A helical surface rich in polar and charged side chains poses a chemical problem: these groups are already well served by water, so a binder must replace the hydrogen bonds it displaces while covering what nonpolar surface it can find. Here that surface belonged to an MIT domain-containing protein from Xylariaceae, and the binder was a nanobody. All structures were computed, and all outcomes were judged from the predicted interfaces rather than measured.

Target sequence: MPLSSKATLSMALAKARTAVQLDQAKYHDGARRYYDEVVVLLERVIARASKENDIKKLQTIQQSYKDRIQEIDELLAKA

Starting nanobody: QVQLVESGGGSVQAGGSLRLSCAASGNDLSLYRMGWFRQGPGKEREGVASIQLAIFLIYYTDSVKGRFTISQDNAKNTIYLQMNSLKPEDTAMYFCAGRERYYKGGKRRIKKLYWGRGTQVTVSS

In silico complex, binder last:
């Protein structure tokens, strides 16, 4: 059975906490992988959402993780 | 336009504490990152601490780790910098900064950087 939207969101939030912890410890490769997973999980939740305000809120949150992925890619390219 | 207003600066003795505040205001606020920079006498402006607001990703420069704490007020567009165990080397003008973004067609288009006027922190021996 596919996970419910609630379960999918819960998994995304757990992965997001892990990603931020790794990022703050400067383990950027690991953080990036977890942020990617968060983005994918949030896309599934967004695809199932019916309320416009919920969709907008989720998209804004998802974009913040996408922005951090881009910043990490720039950091790693300089290394 | 976004306006950033710092407060909480002043003079303290070494070992003392200060708490800086930065309130953001303006139309259509879309700041995604806020932070603190400082500029000491004869030095270039340097980053001190930052927070990515939506995901609470926090950074500190090495010289302030363990002594300074950045935080935000969930109900307001305000960030704080708690400065403990202050040293004379922390003497500087402290500036609040904010980064704004917007989207066009689902892509990030422009980053705007806003600065406050600064608040002076002076730490004496």
């Amino acid at each position: 059975m596919p996970l419910s939207s609630k379960a999918t969101l819960s998994m995304a939030l757990a992965k997001a906490r892990t990603a931020v912890q790794l990022d703050q410890a400067k383990y950027h490769d690991g953080a990036r992988r977890y942020y990617d997973e968060v983005v994918v999980l949030l896309e599934r939740v967004i695809a199932r959402a019916s309320k416009e305000n919920d969709i907008k809120k989720l998209q804004t949150i998802q974009q913040s993780y996408k922005d951090r992925i881009q910043e990490i890619d720039e950091l790693l390219a300089k290394a | 336009q976004v306006q950033l207003v710092e407060s909480g600066g002043g003079s303290v003795q070494a070992g003392g504490s200060l708490r800086l505040s930065c309130a953001a205001s303006g139309n259509d606020l879309s700041l995604y990152r806020m932070g603190w920079f400082r500029q000491g006498p004869g030095k270039e402006r340097e980053g001190v601490a930052s927070i990515q607001l939506a995901i609470f990703l926090i950074y500190y420069t090495d010289s302030v780790k363990g002594r300074f704490t950045i935080s935000q007020d969930n109900a307001k567009n305000t960030i704080y910098l708690q400065m403990n165990s202050l040293k004379p080397e922390d003497t500087a003008m402290y500036f609040c900064a904010g980064r704004e973004r917007y989207y066009k067609g689902g892509k990030r288009r422009i980053k705007k950087l806003y600065w406050g006027r600064g608040t002076q922190v002076t730490v004496s021996s």

Residues are numbered sequentially along each chain, not by an antibody scheme. Each trial altered the parent, the best nanobody so far, and was compared with it.

## Trial 1: L57V/I58L

The CDR2 substitutions L57V/I58L ranked worse than the starting design. Both preserved hydrophobic character, shortening one side chain and moving the branch point of the other. Neither design could be placed reliably on the target, so contacts offered no explanation.

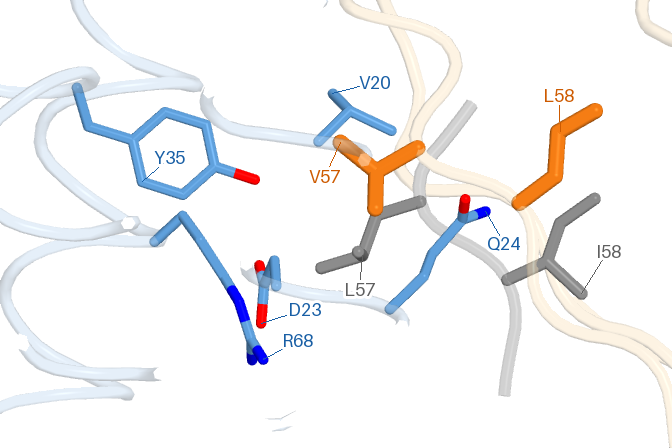
L57V/I58L near target V20, D23, Q24 and R68, with old side chains gray, new ones orange and target residues blue. Dashes in these pictures mark polar contacts in a single prediction; the description keeps to bonds found in a majority of the models.

## Trial 2: Y32M

Y32M, in CDR1, underperformed in silico. A flexible thioether replaced an aromatic ring and its hydrogen-bonding hydroxyl, but with both poses uncertain, no lost partner could be identified.

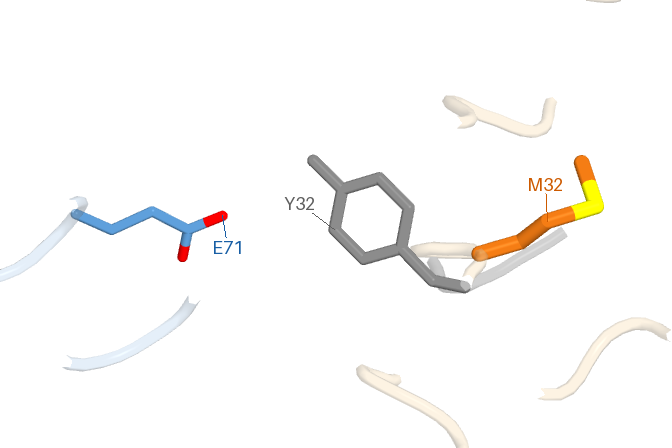
Y32M beside target E71.

## Trial 3: R101G/R108L

In CDR3, R101G/R108L was expected to reduce affinity. The pair removed two positive charges and gave the backbone more freedom at position 101. The pose remained unresolved, and the two effects could not be separated.

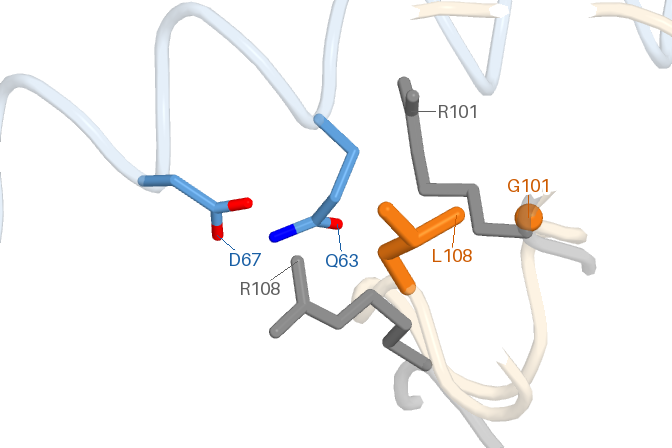
R101G/R108L, with the designs overlaid near target Q63 and D67.

## Trial 4: L57Y

With L57Y, the modelled interaction got weaker. A larger aromatic side chain with a polar tip left the nanobody's position as uncertain as before.

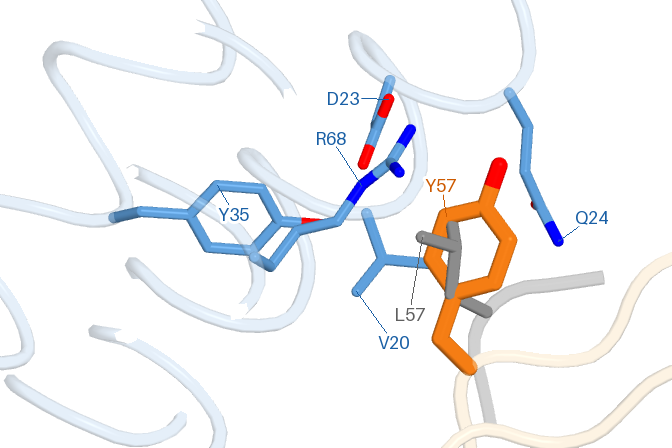
L57Y among target V20, D23, Q24, Y35 and R68.

## Trial 5: I55Q/L57Y

I55Q/L57Y made the nanobody less likely to bind, by the model. Adding a polar amide at position 55 did not rescue the tyrosine variant, and there were still no dependable contacts to interpret.

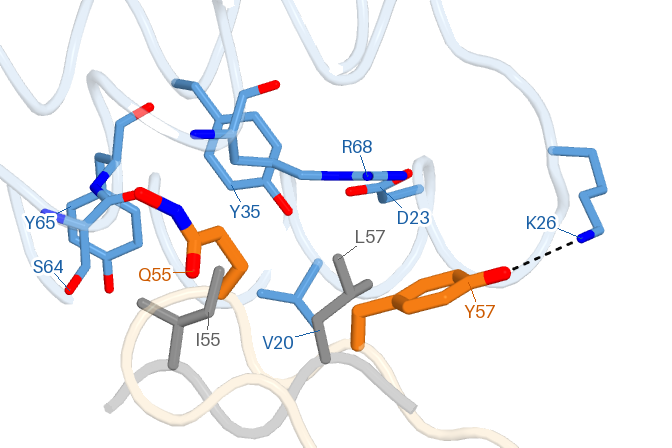
I55Q/L57Y with target V20, D23, Y35, S64, Y65 and R68.

## Trial 6: R101Y

R101Y ranked about level with the parent. Exchanging a positive charge for an aromatic ring produced no clear pose, and the starting design was retained.

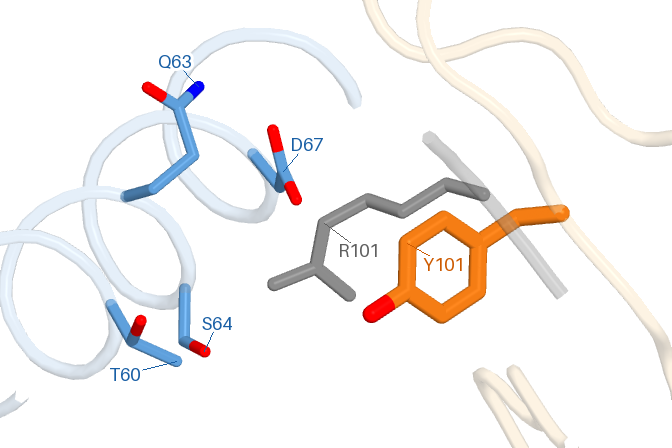
R101Y near target T60, Q63, S64 and D67.

## Trial 7: F56W/L57T

The pair F56W/L57T underperformed in silico. It enlarged one CDR2 ring and made the neighbouring residue smaller and more polar. Without a trustworthy placement, the cause stayed unknown.

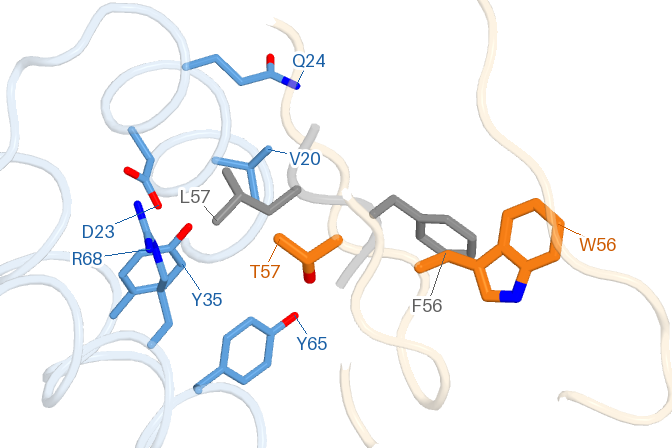
F56W/L57T with target V20, D23, Q24, Y35, Y65 and R68.

## Trial 8: R33T

R33T, in CDR1, ranked better and became the parent. T33 made no consistent target contact, yet the nanobody now had an interpretable pose: its I58 formed a backbone hydrogen bond with target Q24, and its R101 a salt bridge with target E71. The benefit was probably indirect, perhaps because removing a long, charged side chain let the loops settle against the helices.

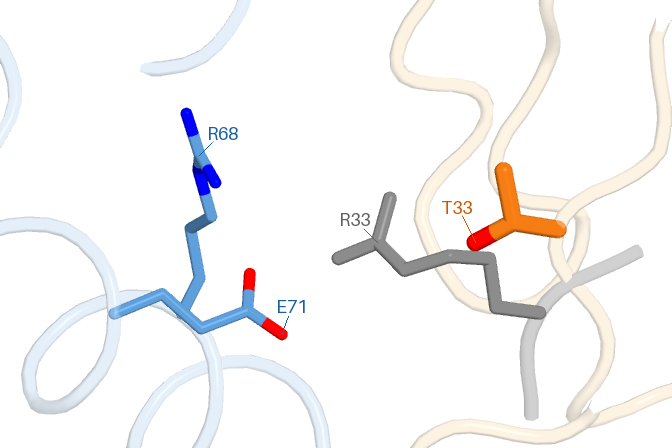
R33T with target R68 and E71.

## Trial 9: A54I/I58T

With A54I/I58T, the modelled interaction got stronger, and both substitutions were carried forward. Binder A54 had only grazed target S64, whereas I54 packed against both I61 and S64. T58 lost the backbone hydrogen bond to target Q24 and kept only a marginal contact.

The pose also shifted. Binder R101 moved its salt bridge from target E71 to D67, binder Y32 gained a hydrogen bond to E71, and binder Y103 settled against target Q63. Extra nonpolar bulk beside target I61 was a plausible cause, but neither substitution was tested alone.

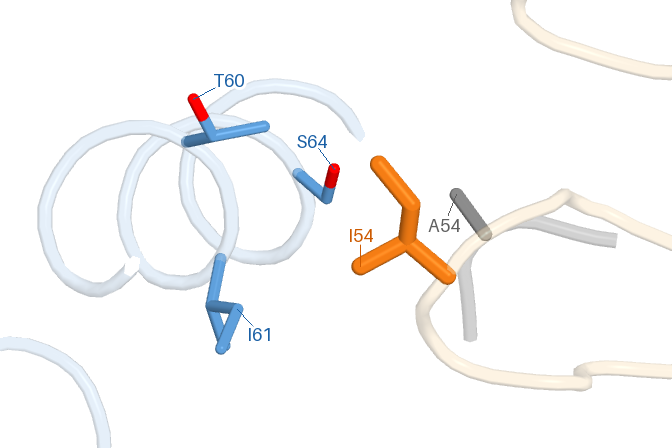
A54I beside target T60, I61 and S64.

## Trial 10: I55L/I110N

I55L/I110N ranked far worse, and the pose became unreliable. In the parent, I55 had rested against target S64, Y65 and R68, while I110 had no persistent target partner. Leucine's different branching may have spoiled that fit, or the polar asparagine may have unsettled CDR3.

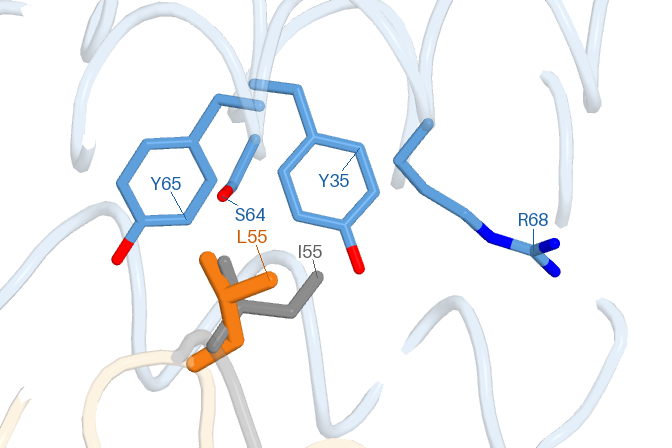
I55L among target Y35, S64, Y65 and R68.

## Trial 11: R101H/Y103W

R101H/Y103W was expected to reduce affinity sharply. Binder R101 had supplied a salt bridge to target D67 and a hydrogen bond to S64. Binder Y103 had lain against target Q63 and D67, hydrogen-bonding to the latter. The variant had no dependable pose. Histidine is shorter than arginine and mostly neutral, and tryptophan lacks tyrosine's hydroxyl, so the pair probably served the target's carboxylate poorly.

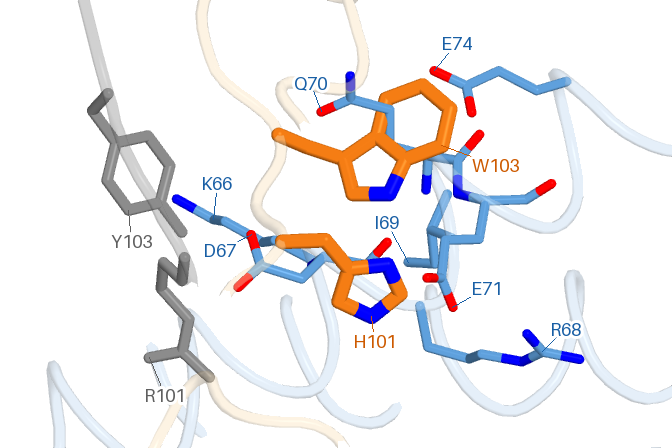
R101H/Y103W, with the designs overlaid near target D67, R68, Q70 and E71.

## Trial 12: L57F/I110L

The modelled interaction got much weaker with L57F/I110L. Binder L57 had packed against target D23, Q24 and R68. In a shifted pose, F57 met V20, Y35, S64, Y65 and R68, while binder position 110 still had no steady partner.

New contacts appeared, including a salt bridge from binder D28 to target K57, but binder Y32 lost its hydrogen bond to target E71, and binder I54 and I55 both lost their packing against target S64. The ring may have competed for the patch that I55 had occupied.

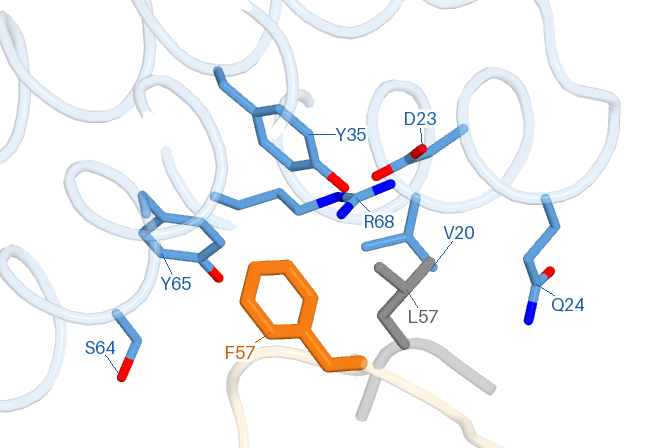
L57F with target V20, D23, Q24, Y35, S64, Y65 and R68.

## Trial 13: I55V

I55V left the nanobody far less likely to bind, by the model. V55 kept contact with target S64 and Y65 but exchanged R68 for Y35. Elsewhere, binder T58 gained a backbone hydrogen bond to target Q24, and binder R108 lost one to target Q70. Since only one methylene group had been removed, the result suggested a close requirement for isoleucine's reach and shape.

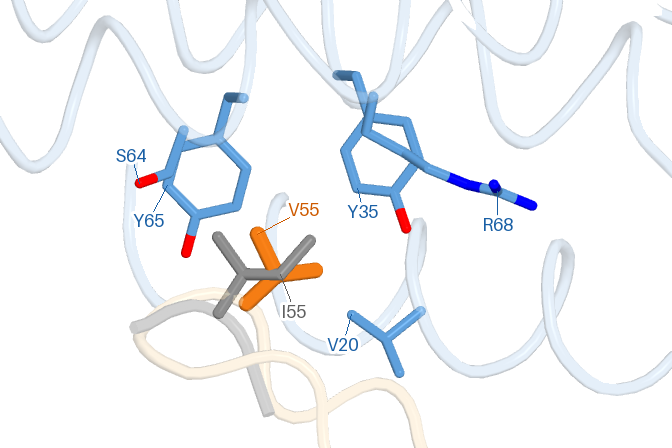
I55V among target V20, Y35, S64, Y65 and R68.

## Trial 14: Y32F/R108L

Y32F/R108L underperformed by a wide margin in silico and could not be placed with confidence. Binder Y32 had contacted target D67 and E71, hydrogen-bonding to E71. Binder R108 had leaned on target D67 and made a backbone hydrogen bond to Q70. Losing the tyrosine hydroxyl was a plausible cause, although the paired substitution prevented a firm assignment.

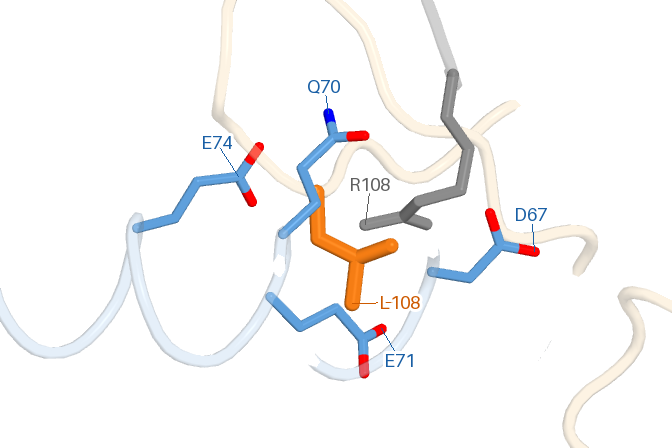
R108L, with the designs overlaid near target D67, Q70, E71 and E74.

## Trial 15: Y32R/I55M

Y32R/I55M ranked far worse. R32 replaced tyrosine's packing and hydrogen bond with a salt bridge to target E71, and M55 retained isoleucine's partners while adding target Y35. Binder I54 and T58 gained contacts with target T60 and Q24, respectively, but binder R108 lost its hold on target D67 and Q70. Two flexible side chains may have positioned the loops less well, a cost that a new salt bridge need not repay.

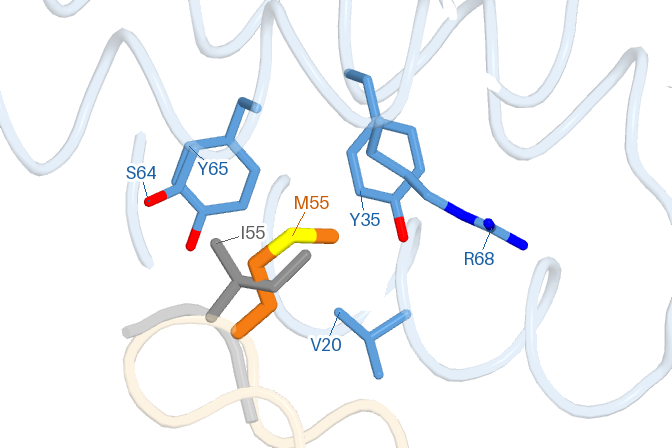
I55M among target V20, Y35, S64, Y65 and R68.

## Trial 16: F56G/R108L

F56G/R108L was expected to enhance affinity and became the parent. G56, like F56, only brushed target V20. L108 preserved arginine's packing against target D67 and the backbone hydrogen bond to Q70, so neither contact required a positive charge.

Binder T58 gained a backbone hydrogen bond to target Q24, but that bond had also appeared in trials 13 and 15, so contacts alone did not explain the improvement. Glycine may have let CDR2 relax. R108L had ranked worse alongside R101G or Y32F and was never tried alone, so the credit belonged to the pair.

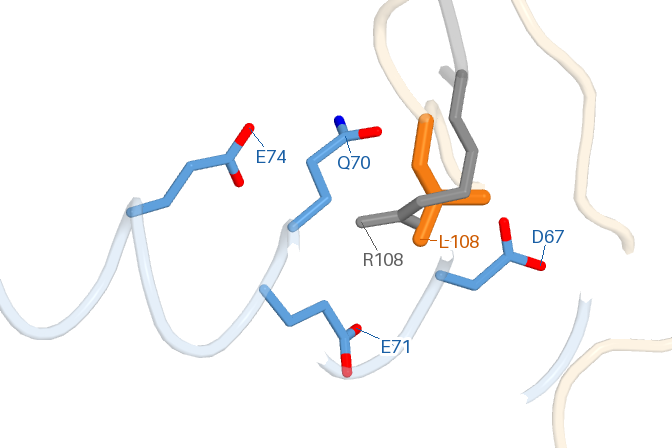
R108L near target D67, Q70, E71 and E74.

## What the predictions favored

The best design carried R33T/A54I/F56G/I58T/R108L. It ranked far better than the start, and its interface was predicted with moderate confidence.

Final nanobody: QVQLVESGGGSVQAGGSLRLSCAASGNDLSLYTMGWFRQGPGKEREGVASIQLIIGLTYYTDSVKGRFTISQDNAKNTIYLQMNSLKPEDTAMYFCAGRERYYKGGKLRIKKLYWGRGTQVTVSS

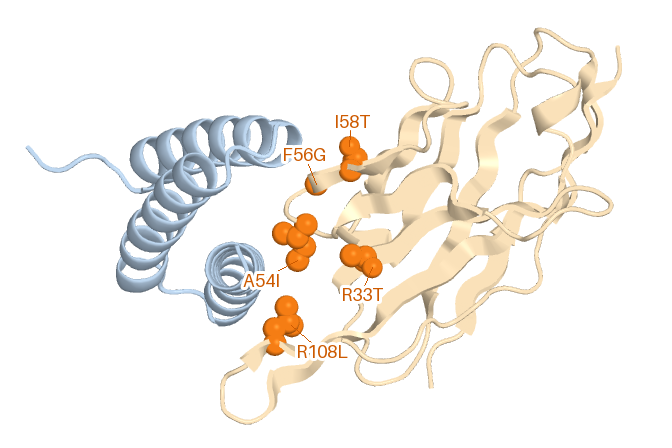
The whole final complex, with the target pale blue, the binder pale orange and side chains that differ from the start as orange spheres.

In CDR2, the predictions favored closely fitted aliphatic side chains: I54 against target I61 and S64, I55 against target S64, Y65 and R68, and L57 against target D23, Q24 and R68. Even polar residues offered carbon surfaces for this packing. Beside them, binder T58 hydrogen-bonded to target Q24.

The target's acidic residues were best matched by hydrogen-bond donors and a well-placed positive charge. Binder Y32 paired with target E71, binder R101 formed a salt bridge with target D67, and binder Y103 bonded to target Q63 and D67. Leucine sufficed at binder position 108, and small residues suited positions 33 and 56, which made little or no contact.

The predictions argued against shortening binder I55 to valine. They also disfavored combinations that otherwise replaced I55, put an aromatic ring at position 57, removed tyrosine from position 32, or exchanged R101 and Y103 together, even where new contacts appeared in return.